Student: The target is a bacterial DUF814 domain-containing protein: MPFKIKKFLSSTGLEILVGQDDASNDYLTFRVAHANDVWFHVNGTPGSHVILRCGDTKVQPDKESLREAGALAAWFSKMRTGGKVAVSYCFVKQVGKPRGMRPGKVTLKSAKKLLVRPELLEEIK

The starting antibody Fv is: VH: QVQLVQSGAEVKKPGSSVKVSCKASGYNSTYLVIHWVRQAPGQGLEWMGIINLYTGTTYYNQRFKGRVTITADESTSTAYMELSSLRSEDTAVYYCARFDIGETYFSYWGQGTLVTVSS VL: DIVMTQTPLSLSVTPGQPASISCRSSQSLLRSDGDTQLHWYLQKPGQSPQLLIYKASNRSSGVPDRFSGSGSGTDFTLKISRVEAEDVGVYYCMQHLKVRVTFGQGTKLEIK

Backbone model:
């Protein structure tokens, strides 16, 4: 069965991928994403893994795309209706999956934080 | 500095197709996104769609209902817009345009390509 | 789609006099970071559009200070304090809140 991943574009045209279940989150993060792509997840609550596809373009992501990916992570989480939401982000290479960890659960070597309002972007196919 | 150079004017018959090129060069030529905008004679600006040159990802204005195809050649920093099943109302100047990195407004426009559709 | 409505669609102005162009959006253009995603372009006769004002009120490089933009939310205004002959052309407002772009209908400025 194919994994369930939604695709979006940032306002500046960077591709954003969002996992729709725990297995799809793992597949997205560890099979689809490149090491220098940016990974996003809401802090401390259940939510999707979000990947900003910038690592294979050799261009650092703009601030607007970072905020939009974070806002999308907040949208696809339990915190959708709660106002501003803390979202952790880091390079995919800083995301780990120790042996025996449940699907969708990960460890982070280091992460930065964004405080963003949940916002849905236009989904693309 | 940054330049968007488009292919030359074209005259086409109804029912045919046209493919317009847009080559990006200069400072920040590695910017990865090109938009297409058209303008019929005496009319306003109409957004057609977008391509990410590095991922190939496209998004189109639904008004064109699959008649528009936007493609790219990353190795030459060139985007292409192809419009098929041409009608007389497709007579327009076709522009490519892009942002500066990190912005959401068109800082750079191509010179425009006049496409005339007539029998 | 976010609908952008300009008024007037045509404007005839005596040189040296002020001009004002209105742009309305069907929904707020304020982004969560405080930036307003409303931009103004001028298309001079025979030329490609050129950026005039970005994010509602910021002049693009090289734009004379007789041009100013204002407004917030859904209502925006472009003002020219003293119209000059070189200002003739069509003025467009544009929104880019999300990936899809829409323009106003345009306002043609002519000299009386």
């Amino acid at each position: 069965m194919p994994f369930k991943i939604k695709k979006f574009l940032s306002s500046t045209g960077l591709e954003i991928l969002v996992g729709q279940d725990d297995a799809s989150n793992d597949y997205l993060t560890f099979r689809v994403a490149h090491a220098n792509d940016v990974w996003f997840h809401v802090n401390g609550t259940p939510g999707s893994h979000v990947i900003l596809r910038c690592g294979d373009t050799k261009v650092q992501p703009d601030k607007e795309s970072l905020r939009e990916a974070g806002a999308l992570a907040a949208w696809f989480s339990k915190m959708r209706t709660g106002g501003k939401v803390a979202v952790s982000y880091c390079f995919v290479k800083q995301v780990g999956k120790p042996r025996g960890m449940r699907p969708g659960k990960v460890t982070l070597k280091s992460a930065k934080k964004l405080l963003v309002r949940p916002e849905l972007l236009e989904e693309i196919k | 500095q940054v330049q968007l150079v488009q292919s030359g004017a074209e005259v086409k018959k109804p029912g045919s197709s046209v493919k317009v090129s847009c080559k990006a060069s200069g400072y920040n030529s590695t910017y990865l996104v090109i938009h297409w905008v058209r303008q019929a004679p005496g009319q306003g600006l109409e957004w057609m769609g977008i391509i990410n040159l590095y991922t190939g990802t496209t998004y189109y204005n639904q008004r064109f209902k699959g008649r528009v195809t936007i493609t790219a050649d990353e190795s030459t920093s060139t985007a292409y817009m192809e419009l098929s099943s041409l009608r007389s109302e497709d007579t327009a100047v076709y522009y490519c345009a892009r942002f500066d990195i990190g912005e959401t407004y068109f800082s750079y426009w191509g010179q425009g390509t006049l496409v005339t559709v007539s029998s | 789609d976010i609908v952008m409505t300009q008024t007037p669609l045509s404007l005839s102005v005596t040189p040296g006099q002020p001009a004002s162009i209105s742009c309305r959006s069907s929904q707020s253009l304020l982004r969560s970071d405080g930036d307003t995603q409303l931009h103004w372009y001028l298309q001079k006769p025979g030329q490609s559009p050129q950026l005039l004002i970005y994010k509602a009120s910021n002049r693009s490089s090289g734009v004379p200070d007789r041009f100013s933009g204002s407004g917030s939310g859904t209502d925006f205004t472009l003002k020219i304090s003293r119209v000059e002959a070189e200002d003739v052309g069509v003025y467009y407002c544009m929104q880019h809140l999300k990936v899809r772009v829409t323009f106003g209908q345009g306002t043609k400025l002519e000299i009386k």

All structures and mutation effects here come from computation, not experiment.

Numbering each chain sequentially, what does VL Arg31Lys do in the first round?

Tutor: It is predicted to improve binding. In CDR-L1, the arginine forms a salt bridge with target Glu64 but lies against the positively charged Arg67. Lysine is still near Arg67, yet pairs with target Glu68 and Glu119 as well as Glu64, so it probably suits this acidic cluster better. The mutation enters the parent sequence.

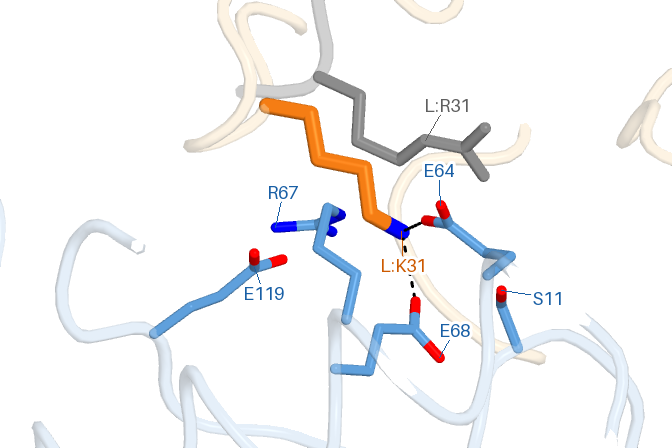
VL Arg31Lys is shown with the old side chain gray, the new one orange, and target Ser11, Glu64, Arg67, Glu68 and Glu119 blue. Dashes in these pictures mark polar contacts in a single prediction; a bond that most other predictions lack is treated as absent in the text.

Student: What about VL Val99Tyr, in CDR-L3?

Tutor: Computed binding goes down. Valine rests against target Glu122, whereas tyrosine lies on Leu9 and Ser11. CDR-H2 gains contacts, but VL Lys31 loses its salt bridge to target Glu119, which may outweigh them. Valine stays.

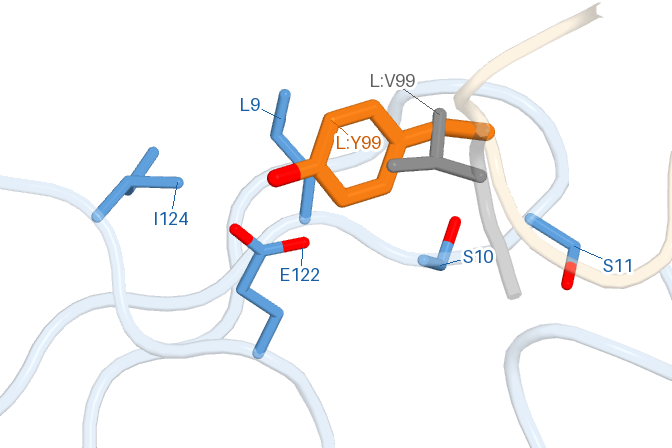
VL Val99Tyr is shown with target Leu9, Ser11 and Glu122.

Student: How does VH Thr58Ala/Phe99His fare?

Tutor: The pair is predicted to be beneficial. In CDR-H3, histidine sits against target Thr12, which phenylalanine only grazes. In CDR-H2, alanine brushes target Ile124, where threonine has no stable contact. The binder also shifts, bringing VH Thr55 against target Glu15 and VH Thr57 against target Leu9. A smaller, polar ring may fit Thr12 better, but neither mutation can be credited alone. Both join the parent sequence.

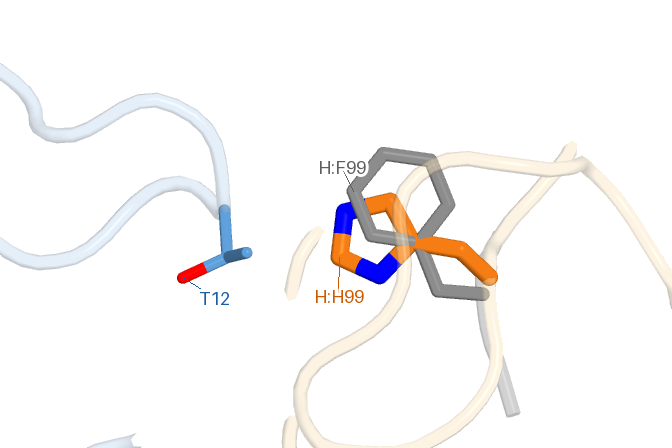
VH Phe99His is shown beside target Thr12, with the old binder laid onto the new pose.

Student: And VH Thr55Asn/VL Ser32Tyr?

Tutor: This is predicted to impair binding, so it is dropped. Asparagine keeps the threonine's contact with target Glu15 but not with Arg53. Tyrosine leans on target Arg67 in place of the serine's hydrogen bond to it. Either loss could be responsible.

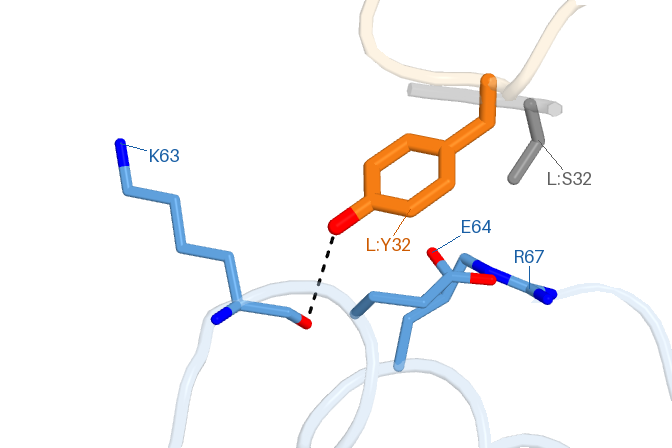
VL Ser32Tyr appears with target Lys63, Glu64 and Arg67.

Student: What happens with VH His99Thr/VL His96Ser?

Tutor: The combination is predicted to be deleterious. VH position 99 loses its hold on target Thr12, and VL position 96 its light touch on target Ser11. Although VH Thr104 settles against Thr12, the salt bridge from VL Lys98 to target Glu119 disappears, as does the contact of VL Val99 with target Leu9. The shorter side chains probably cannot reach this target loop. Both histidines stay.

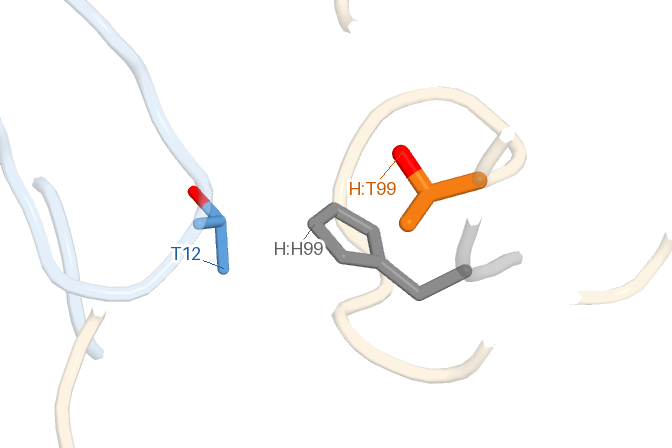
VH His99Thr is drawn next to target Thr12.

Student: What does VL Lys31Asn do?

Tutor: It is predicted to be neutral and is not kept. Asparagine still touches target Glu64 but gives up the salt bridges to Glu64 and Glu68 and a hydrogen bond to Ser11. VL Lys98 now pairs with target Glu68, which may compensate, although it also comes near the like charge of target Arg67.

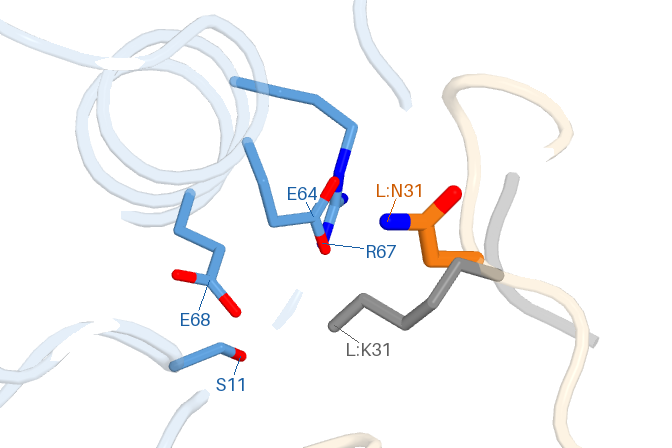
VL Lys31Asn is shown with target Ser11, Glu64, Arg67 and Glu68.

Student: And VH Thr104Val/VL Lys31Gln?

Tutor: Here computed binding goes down, so the parent sequence stands. In CDR-H3, valine makes fuller contact with target Thr12 than threonine does. Glutamine loses the same polar bonds as asparagine, this time without VL Lys98 stepping in. That could explain the difference, but the valine may also contribute.

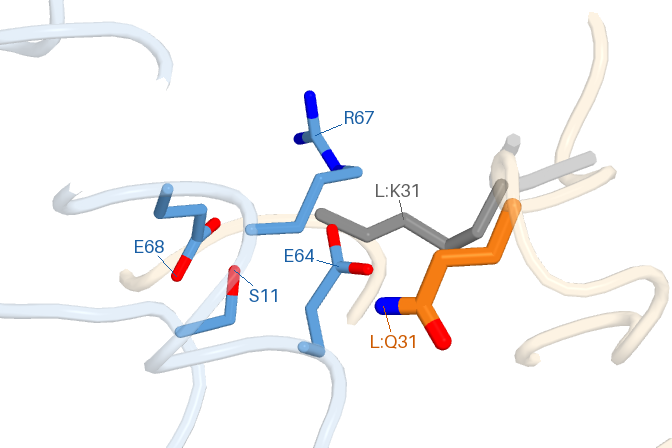
VL Lys31Gln is shown with target Ser11, Glu64, Arg67 and Glu68.

Student: What comes of VH Tyr31Lys/Tyr59Asn?

Tutor: Computed binding is about unchanged, and neither is adopted. In CDR-H1, Tyr31 only skims target Thr12, while lysine reaches target Thr57 and Val59. In CDR-H2, asparagine trades the tyrosine's hydrogen bond and packing with target Glu122 for contact with Ile124. Gains and losses may cancel.

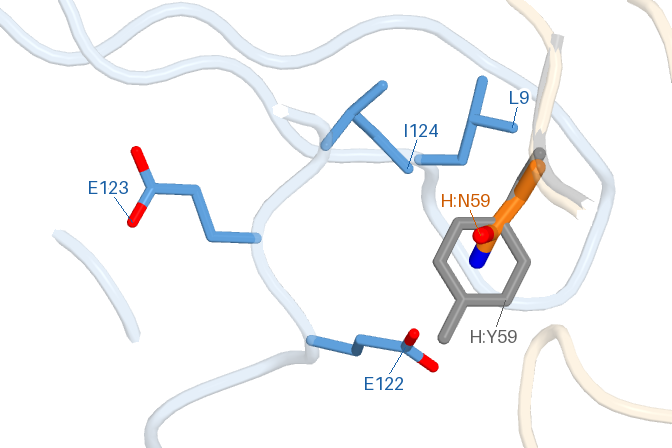
VH Tyr59Asn appears with target Leu9, Glu122 and Ile124.

Student: How about VH Tyr31Gln alone?

Tutor: It is predicted to be neutral. Glutamine lies against target Leu14 and hydrogen-bonds to the backbone of Cys54, while VH Tyr59 picks up target Ile124. The contacts do not explain why this brings no benefit. Tyrosine is retained.

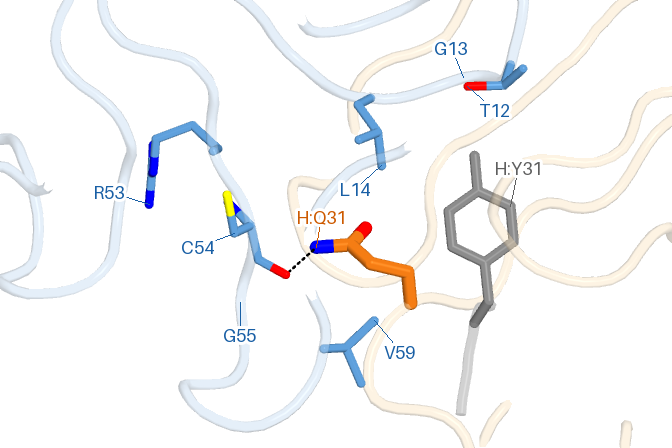
VH Tyr31Gln is drawn with target Thr12, Leu14 and Cys54.

Student: What is the effect of VH Tyr54Leu/Ile101Val?

Tutor: Computed binding stays about level, so the parent sequence is unchanged. In CDR-H2, tyrosine rests on target Gly55, while leucine just grazes Cys54 and Gly55. In CDR-H3, both isoleucine and valine scarcely reach target Val59. These contacts seem to contribute little.

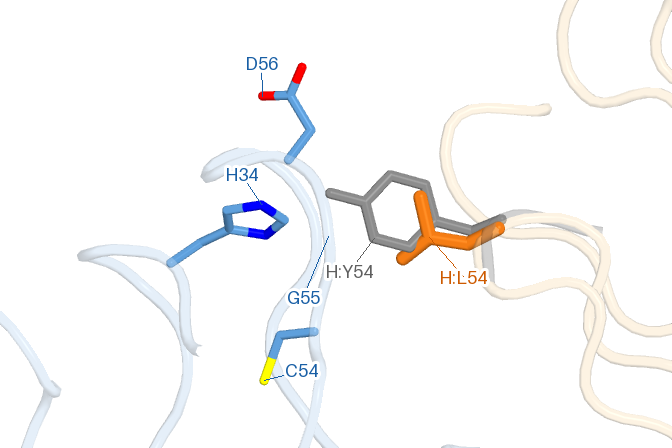
VH Tyr54Leu is shown with target His34, Cys54, Gly55 and Asp56.

Student: And the round with VH Thr30Gly/Thr104Asn?

Tutor: That pair is predicted to be neutral and is set aside. VH position 30 stays at the fringe, near target Val59. Asparagine turns a faint contact with target Ser11 and Thr12 into a hydrogen bond to the Ser11 backbone, which may only replace a bond to water.

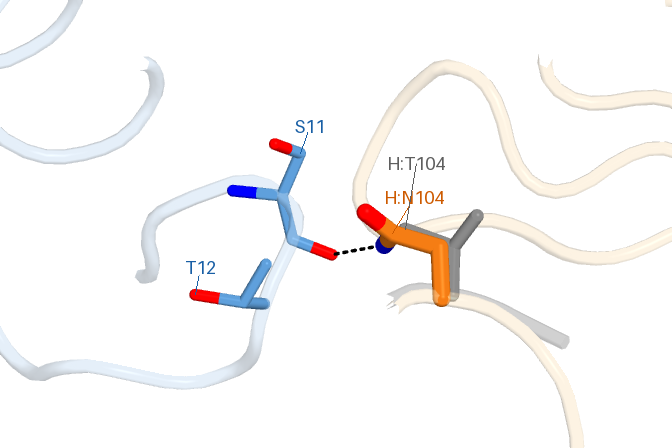
VH Thr104Asn appears beside target Ser11 and Thr12.

Student: What about VH Thr57Tyr/VL Arg100Lys?

Tutor: Computed binding goes down sharply, and both are rejected. The threonine fits against target Lys7 and Leu9 and hydrogen-bonds to Glu15. Tyrosine keeps Leu9 and reaches Ile124, but loses Lys7 and the hydrogen bond. In CDR-L3, lysine preserves the arginine's salt bridge to target Glu122 without its packing. The binder shifts and makes some new contacts, but VH Val33 leaves target Gly13, VH Thr55 leaves target Glu15, and VL Lys98 parts from target Glu119. A bulky ring against the target's strands is a plausible cause, though the two mutations are not separated.

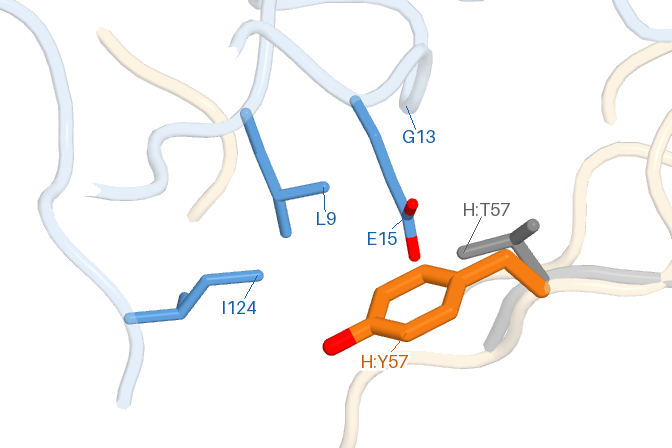
VH Thr57Tyr is shown with target Leu9, Gly13, Glu15 and Ile124, with the old binder laid onto the new pose.

Student: What does VH Tyr31Gly do?

Tutor: Removing the side chain is predicted to be neutral. A marginal contact with target Thr12 gives way to equally marginal ones with Leu14 and Val59, suggesting that the ring does little. Glycine is not carried forward.

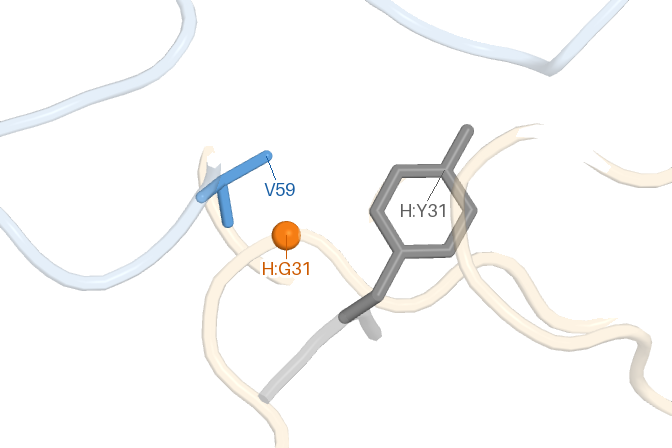
VH Tyr31Gly is drawn near target Val59, with the old binder laid onto the new pose.

Student: And VH Tyr31His/Tyr54Trp?

Tutor: Computed binding hardly moves, so both tyrosines stay. Histidine meets target Gly55, Asp56 and Val59 and hydrogen-bonds to the Asp56 backbone. Tryptophan keeps target Gly55 and adds Arg53. Extra contact around this loop apparently earns little.

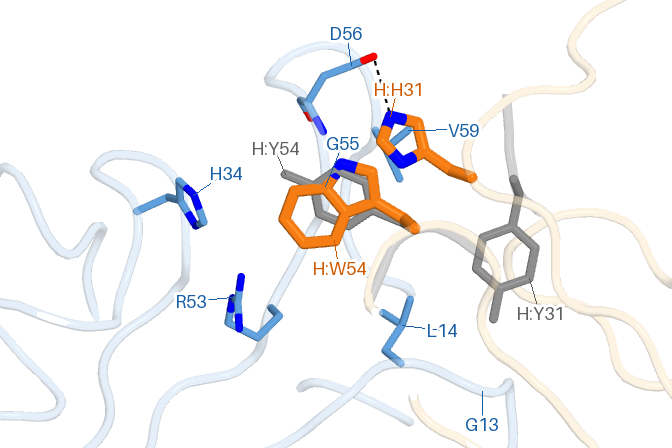
VH Tyr31His/Tyr54Trp is shown with target Arg53, Gly55, Asp56 and Val59.

Student: How does VH Tyr54Val/VL Lys98Tyr turn out?

Tutor: It is predicted to impair binding and is discarded. Valine loses the contact with target Gly55 and only brushes target Cys54 and Thr57. The new VL tyrosine touches target Leu121 and replaces the salt bridge to Glu119 with a hydrogen bond. The binder shifts, gaining contacts with target Thr12 and Leu14, while VH Val33 and Asn52 let go of target Gly13 and VH Thr55 of target Glu15. Since VH position 54 tolerates leucine and tryptophan in other pairs, the lost charge is the likelier cause, though valine may simply be too short.

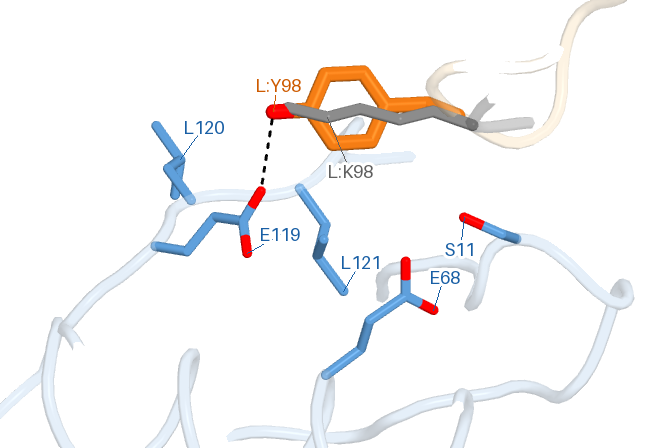
VL Lys98Tyr appears with target Glu68, Glu119 and Leu121.

Student: Which design comes out best overall?

Tutor: The one carrying VL Arg31Lys and VH Thr58Ala/Phe99His. It is predicted to bind far better than the start, and its interface is modelled with confidence: VH: QVQLVQSGAEVKKPGSSVKVSCKASGYNSTYLVIHWVRQAPGQGLEWMGIINLYTGTAYYNQRFKGRVTITADESTSTAYMELSSLRSEDTAVYYCARHDIGETYFSYWGQGTLVTVSS VL: DIVMTQTPLSLSVTPGQPASISCRSSQSLLKSDGDTQLHWYLQKPGQSPQLLIYKASNRSSGVPDRFSGSGSGTDFTLKISRVEAEDVGVYYCMQHLKVRVTFGQGTKLEIK

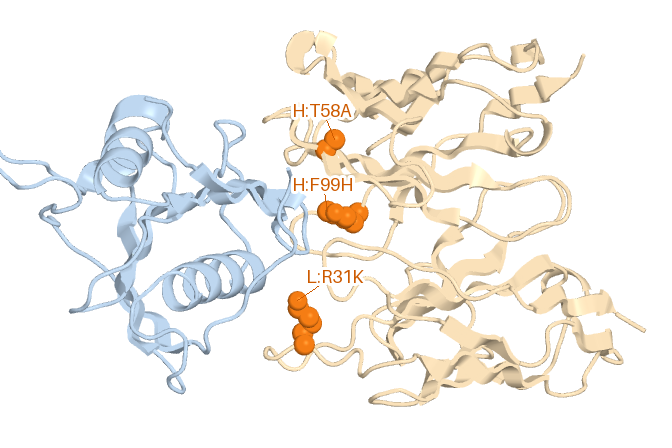
The whole final complex is shown with the target pale blue, the binder pale orange, and the side chains that differ from the start as orange spheres.

Student: So what does this target want from a binder?

Tutor: The predictions favor positive VL side chains facing the target's glutamates: Lys31 at Glu64 and Glu68, Lys98 at Glu119, and Arg100 at Glu122. At VL position 31, lysine does better than arginine, although asparagine is tolerated.

They also favor a close fit around the target's loop from Ser11 to Gly13, with VH His99 on Thr12, VH Val33 on Gly13, and VH Asn52 bonded to that glycine's backbone. Small hydroxyl-bearing residues appear to suit the neighboring surfaces: VH Thr55 and Thr57 at target Glu15, and VL Ser32 at target Arg67. VH position 31 accepts very different side chains without gain, and VH position 54 accepts other large hydrophobic ones.

They disfavor tyrosine at VL position 99. On the less certain evidence of paired mutations, they also argue against shortening the VH His99 and VL His96 side chains, and against tyrosine at VL positions 32 and 98 or, above all, VH position 57.